Scientist: The target is large ribosomal subunit protein uL29 from Nitrososphaerota: MVREVRELREKSVDELRAELDTARIELRNLIIKLSMAGQGENTASIRNLKRRIARISTILKEKELEKK

The starting binder is a nanobody, numbered sequentially along its chain: EVQLLESGGGLVQPGGSLRLSCAASGRTFSIISMGWFRQAPGKGREFVATIAWFSGTAYYGDSVKGRFTISRDNSKNTAYLQMNSLRAEDTAVYYCAAGRGFGFNSSSEDEYDYWGQGTQVTVSS

Here is the predicted structure of the unmutated complex.
Amino acid sequence: MVREVRELREKSVDELRAELDTARIELRNLIIKLSMAGQGENTASIRNLKRRIARISTILKEKELEKK
Amino acid sequence: EVQLLESGGGLVQPGGSLRLSCAASGRTFSIISMGWFRQAPGKGREFVATIAWFSGTAYYGDSVKGRFTISRDNSKNTAYLQMNSLRAEDTAVYYCAAGRGFGFNSSSEDEYDYWGQGTQVTVSS
């Protein structure tokens, strides 16, 4: 759990921004796919993506504050 | 339950090309990434490439950047690995992997929930 955050902190700001954009696209499309299937079956994947987005966002804020 | 089936491995000369396929079947609705790892004899598994399923954003290991290209076809639940300019050091068993939690520039095996049986790629000089 905490290991994921440490791994993310070792990435550059540009890498983290690209990952954030990717994660947001994945989340949006997964929600659409499940909705079209009439199912909200895999909440684990949605929860994992939301958690990942929040963590990347937090680390980006920390890195932006360090540079300023 | 998700099943991954690799195909396309084989013997090739240095400088040659191969295309690997990984077809996913079963309960595939929650897959958000697919990727490839490889394991040479006596070594641990090495990250090769991964692709974010919906965005198509690809990430590569340093040793294969510029030579390998990962792609996917969402309608067939299949990922492809185009391997060009093959070298002897690319010889390994290649494993397809699929994840429900991540695949975004991650070299960690822990991020992948499903694995194939492996396909042998041999580059002989």

Where does it sit?

Colleague: On a helical surface, with CDR1 near the target's Leu30 and Leu49, CDR2 around Glu26, and CDR3 reaching Glu19 and Arg52. All structures and binding effects here are computed, not measured in a laboratory.

Scientist: The first step edits the binder with Ser30→Gly + Phe54→Trp + Ser55→Leu. What do the old residues touch?

Colleague: Ser30 hydrogen-bonds to the target's Ser45. Phe54 lies against Glu26, Asn29, Leu30 and Lys33, Ser55 against Ile25, and both have backbone hydrogen bonds with Glu26. The step is predicted to weaken binding sharply, leaving no reliable pose. Larger side chains may crowd CDR2.

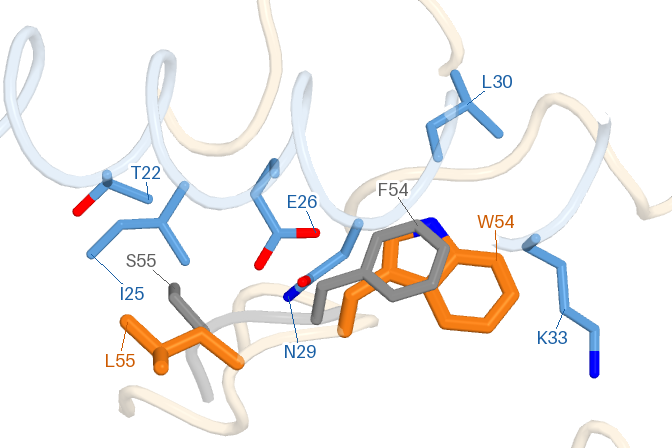
Phe54→Trp and Ser55→Leu near the target's Ile25, Glu26 and Lys33, with old side chains gray, new ones orange and target residues blue. In every panel, a dashed line is a polar contact in that particular model; the description keeps to bonds found in a majority of the models.

Scientist: And Phe54→Ser + Arg100→Trp + Gly101→Leu?

Colleague: Besides Phe54's contacts, Arg100 has a backbone hydrogen bond with the target's Ser45, and Gly101 grazes Asn48. This scores far below the incumbent, still the starting design. No dependable pose emerges; losing the ring's packing is one plausible cause.

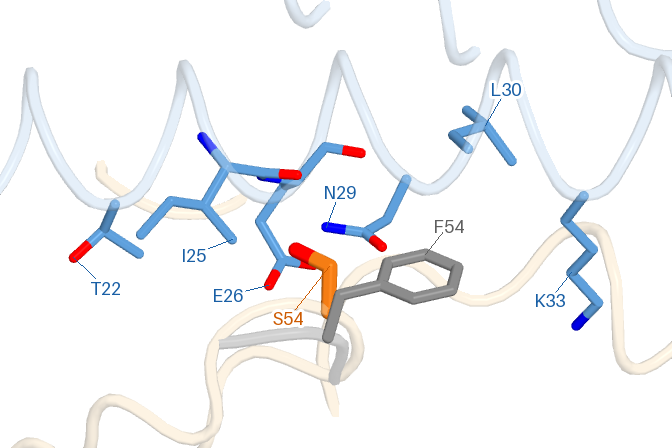
Phe54→Ser, laid onto the earlier pose, near the target's Glu26, Leu30 and Lys33.

Scientist: What about Ser108→Thr + Glu111→Asp?

Colleague: Neither old residue touches the target steadily. The pair is predicted to boost binding and becomes the incumbent. Thr108 packs against and hydrogen-bonds to the target's Arg3, while Asp111 forms a salt bridge with it, probably adding an anchor.

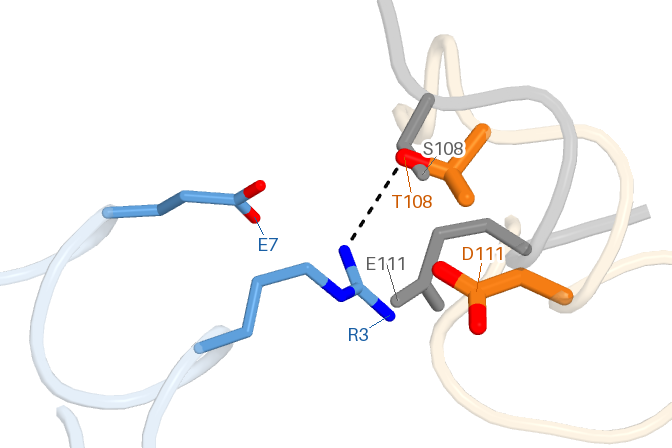
Ser108→Thr and Glu111→Asp with the target's Arg3 and Glu7.

Scientist: Then Ser30→Asp + Arg100→Glu?

Colleague: Both old residues have backbone hydrogen bonds with the target's Ser45. Predicted binding is about unchanged, so the incumbent stays. Those bonds persist and Asp30 adds bonds to Thr43 and Ser45, but the binder's Ile32 loses Leu30, perhaps offsetting the gain.

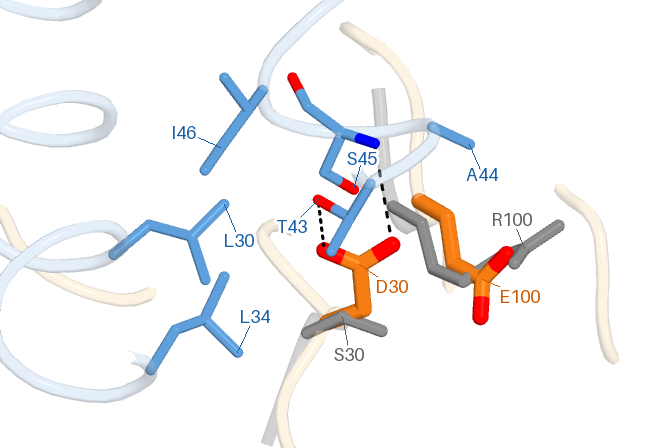
Ser30→Asp and Arg100→Glu near the target's Thr43 and Ser45.

Scientist: How does Ala52→Val + Ser55→Gly fare?

Colleague: Ala52 rests on the target's Glu26; Ser55 hydrogen-bonds to it and touches Ile25. The variant scores far below the incumbent and cannot be placed with confidence. Branched valine may crowd Glu26, or glycine may loosen the loop.

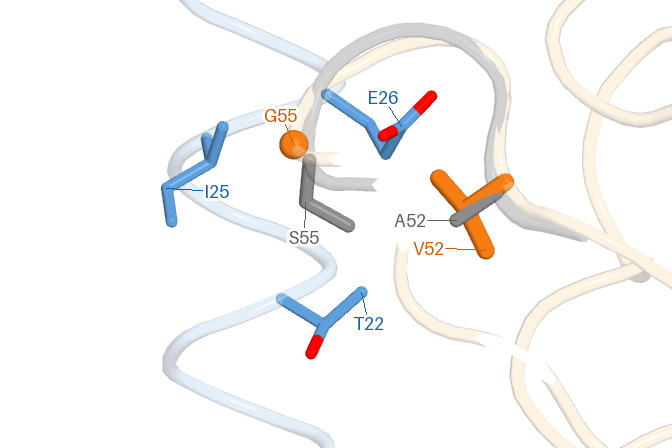
Ala52→Val and Ser55→Gly, laid onto the earlier pose, with the target's Thr22, Ile25 and Glu26.

Scientist: And Ser30→Asn + Ser55→Arg + Tyr59→Phe?

Colleague: The serines contact the target's Ser45, Ile25 and Glu26 as before, and Tyr59 brushes Thr22. The step is predicted to diminish binding and is dropped. Asn30 keeps the backbone bond, Phe59 has no steady contact, and Arg55 gains Thr22 packing and a salt bridge to Asp21. These contacts don't explain the decline.

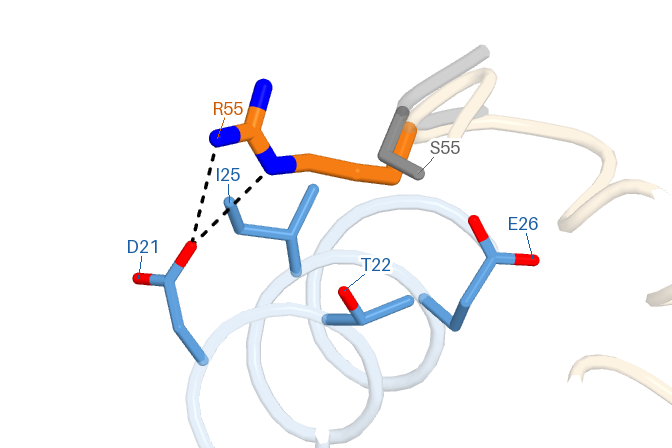
Ser55→Arg with the target's Asp21, Thr22, Ile25 and Glu26.

Scientist: What of Phe29→Ser + Ser55→Ala?

Colleague: Phe29 leans on the target's Leu34 and Gln39, and Ser55 on Ile25 and Glu26. This is predicted to strengthen binding, and both edits carry forward. Ser29 meets Lys33. Ala55 gives up the hydroxyl bond but keeps the backbone one and adds Thr22, while the binder's Ser30 releases Ser45. Shedding the ring may let CDR1 settle more comfortably.

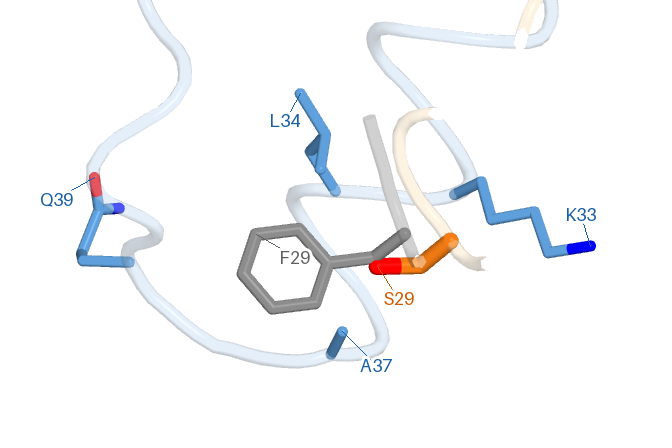
Phe29→Ser near the target's Lys33, Leu34, Ala37 and Gln39.

Scientist: And Ile32→Leu + Thr108→Ser + Asp111→Glu?

Colleague: Ile32 sits against the target's Leu30 and Leu49; the other two hold Arg3. The variant scores above the incumbent and replaces it. Leu32 keeps both leucines, while the restored Ser108 and Glu111 let go of Arg3, so that anchor is dispensable. The binder's Phe102 gains Thr22, Ala23 and Glu26, suggesting a better-seated CDR3.

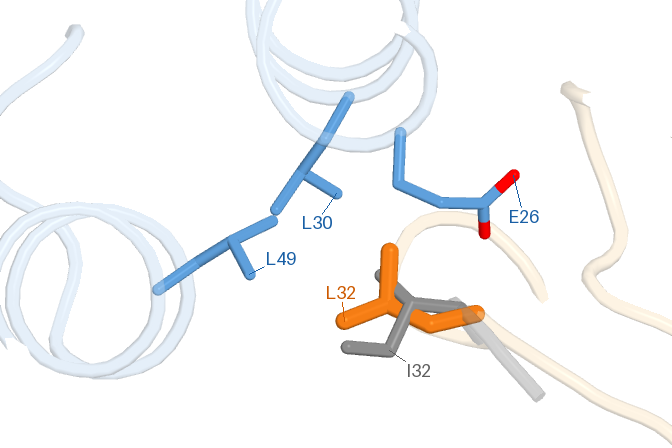
Ile32→Leu with the target's Glu26, Leu30 and Leu49.

Scientist: What happens with Phe102→Val + Gly103→Gln + Phe104→Arg?

Colleague: Phe102 spans the target's Thr22, Ala23, Glu26, Leu49 and Arg52. Gly103 skims Glu19 and Arg52, and Phe104 covers Leu8, Lys11, Glu15, Leu16 and Glu19. The step is predicted to diminish binding greatly and is discarded. Val102 retains only Leu49 and Arg52, Gln103 hardly touches, and Arg104 pairs with Glu7 but approaches the like-charged Arg3. A salt bridge seemingly cannot replace broad aromatic packing.

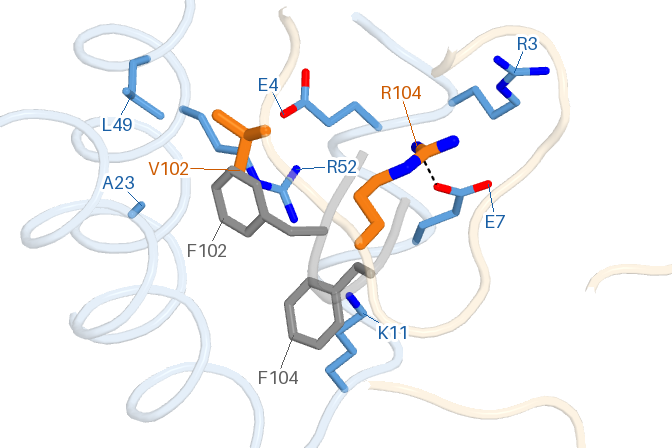
Phe102→Val and Phe104→Arg with target residues including Arg3, Glu7, Leu49 and Arg52.

Scientist: And Ala52→Ser + Asn105→Lys?

Colleague: The binder's Ala52 touches Glu26, and Asn105 hydrogen-bonds to the target's Arg52. This scores below the incumbent, which stays. Ser52 hydrogen-bonds to Glu26 and Lys105 forms a salt bridge with Glu4, but the binder's Phe104 leaves Lys11, Glu15 and Leu16. That shift and the lost Arg52 bond may outweigh the gains.

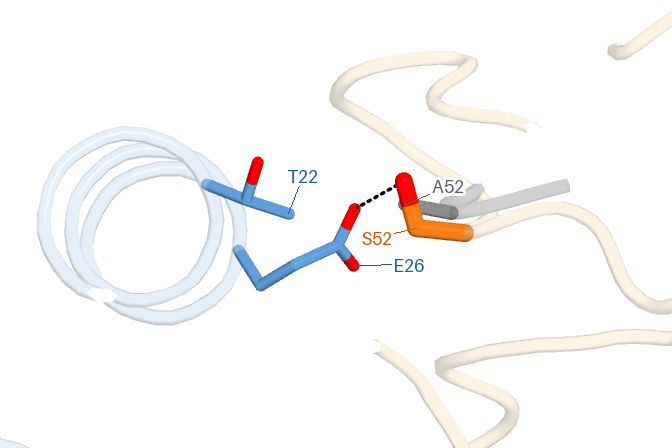
Ala52→Ser with the target's Thr22 and Glu26.

Scientist: Then Ser29→Gln + Leu32→Pro?

Colleague: Ser29 now only skirts the target's Leu30, Lys33, Leu34 and Ala37, while Leu32 packs against Leu30 and Leu49. The pair is predicted to weaken binding severely and is dropped. Gln29 meets Lys33, but Pro32 loses both leucines, probably sacrificing hydrophobic contact and distorting CDR1.

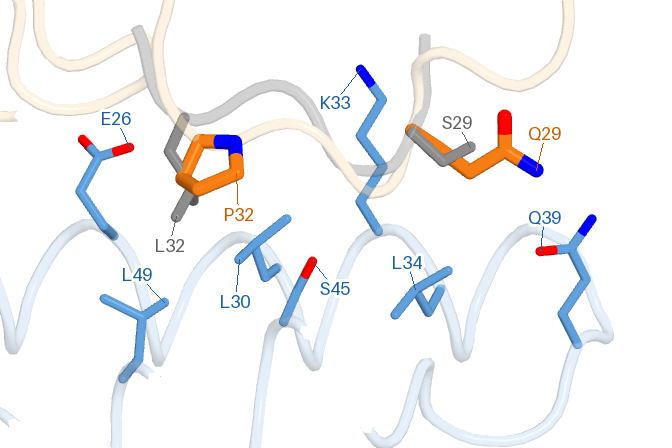
Ser29→Gln and Leu32→Pro near the target's Leu30, Lys33 and Leu49.

Scientist: What about Gly101→Asn + Ser108→Thr?

Colleague: Neither has a lasting target contact. The variant falls far below the incumbent in the predictions. Asn101 merely grazes the target's Asn48, Thr108 makes no steady contact, and the binder's Phe102 and Asn105 lose their bonds to Arg52. Since Thr108 appears in earlier incumbents, I suspect the loop needs glycine's flexibility.

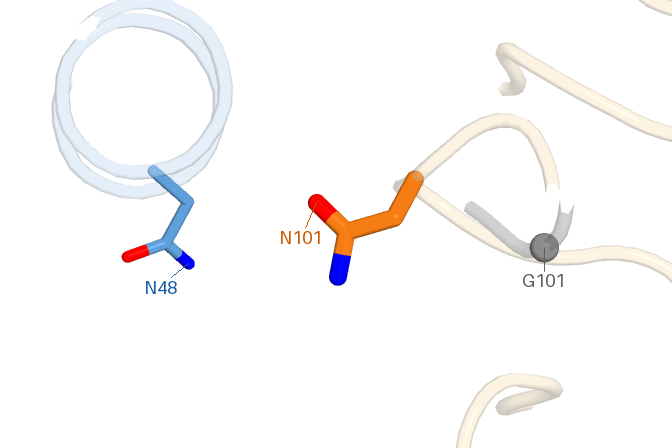
Gly101→Asn near the target's Asn48, with the old binder laid onto the new pose.

Scientist: And Gly103→Ile + Phe104→Gly?

Colleague: Gly103 lies lightly by the target's Glu19 and Arg52, and Phe104 covers the Leu8 and Leu16 patch. This is predicted to diminish binding steeply, so the incumbent holds. Both new residues make only glancing contact, and the Arg52 bonds vanish. Uncovering that patch is probably costly.

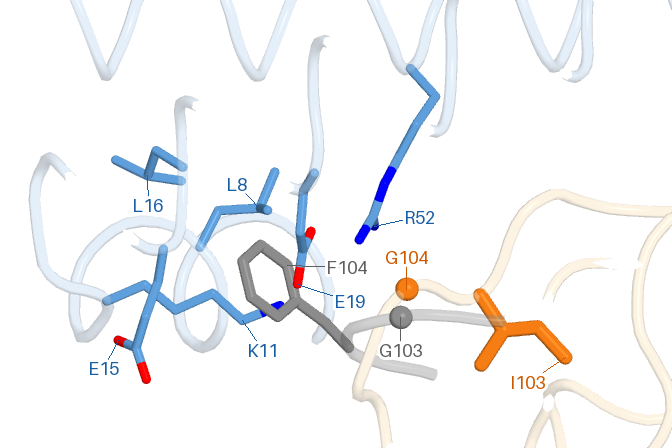
Gly103→Ile and Phe104→Gly near the target's Leu8, Leu16, Glu19 and Arg52.

Scientist: How about Ala52→Val + Gly103→Tyr?

Colleague: Ala52 abuts the target's Glu26, with Gly103 again near Glu19 and Arg52. The pair scores far below the incumbent and is dropped. Val52 adds Thr22 and Tyr103 reaches Glu4, but the binder's Trp53 loses its backbone bond with Glu26, and Phe102 leaves Thr22 and Ala23. Extra bulk may displace both loops.

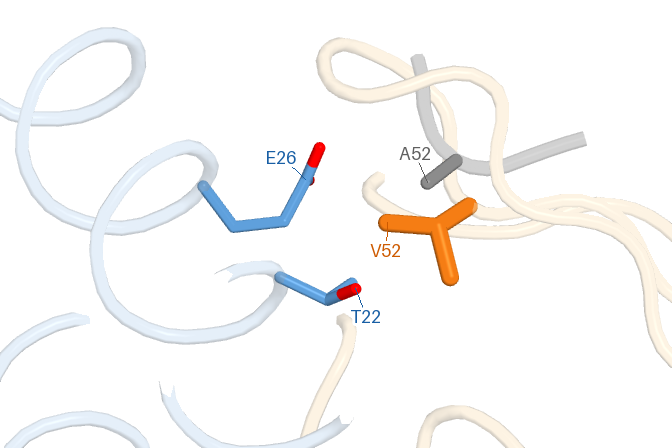
Ala52→Val with the target's Thr22 and Glu26.

Scientist: And Tyr59→Trp + Phe104→Pro?

Colleague: Tyr59 brushes the target's Glu19 and Thr22; Phe104 has its broad patch and a backbone bond with Glu19. The step is predicted to weaken binding heavily and is not kept. Trp59 stays marginal, and Pro104 touches only Leu8 and Glu19. Proline lacks both the ring's reach and a backbone NH, which likely matters here.

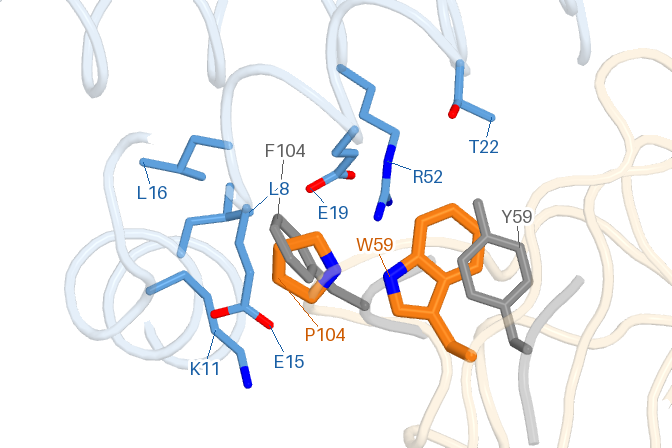
Tyr59→Trp and Phe104→Pro near the target's Leu8, Glu19 and Thr22.

Scientist: What about Leu32→Ile + Ala55→Ser?

Colleague: Leu32 contacts the target's Leu30 and Leu49, and Ala55 contacts Thr22, Ile25 and Glu26. This scores about level with the incumbent, which stays. Ile32 keeps both leucines, and Ser55 trades Thr22 packing for a hydrogen bond to Glu26. These conservative swaps seem tolerated together.

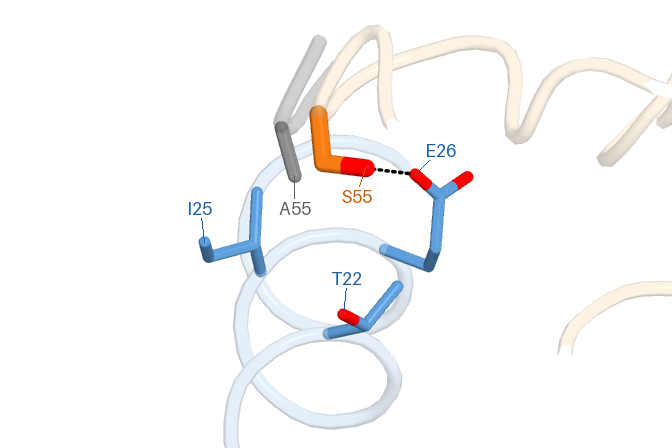
Ala55→Ser with the target's Thr22, Ile25 and Glu26.

Scientist: Which design comes out best overall?

Colleague: The one carrying Phe29→Ser + Ile32→Leu + Ser55→Ala: EVQLLESGGGLVQPGGSLRLSCAASGRTSSILSMGWFRQAPGKGREFVATIAWFAGTAYYGDSVKGRFTISRDNSKNTAYLQMNSLRAEDTAVYYCAAGRGFGFNSSSEDEYDYWGQGTQVTVSS

It scores far above the start, with a moderately confident interface. The last variant differs from the start only by Phe29→Ser yet scores similarly, so that edit probably supplies most of the predicted gain.

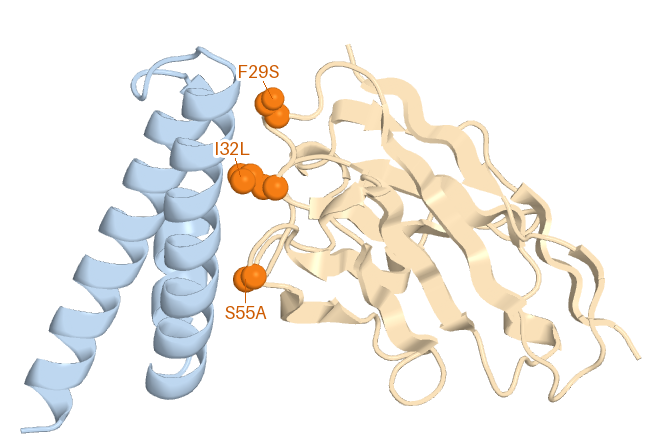
The final complex, target pale blue and binder pale orange, with side chains that differ from the start as orange spheres.

Scientist: So what does this target want from a binder?

Colleague: The predictions favor serine over phenylalanine at binder position 29, and leucine or isoleucine at 32 against the target's Leu30 and Leu49. In CDR2, they favor Ala52 and alanine or serine at 55, with Phe54 packing along the helix and the backbone bonding to Glu26. In CDR3, they favor Phe102 between the target's Ala23 and Leu49, Phe104 over Leu8 and Leu16, and Asn105 by Arg52, with glycines at 101 and 103. Though most evidence comes from combined edits, it argues against proline at 32 or 104, bulk at the small positions, and trading aromatic packing for peripheral salt bridges.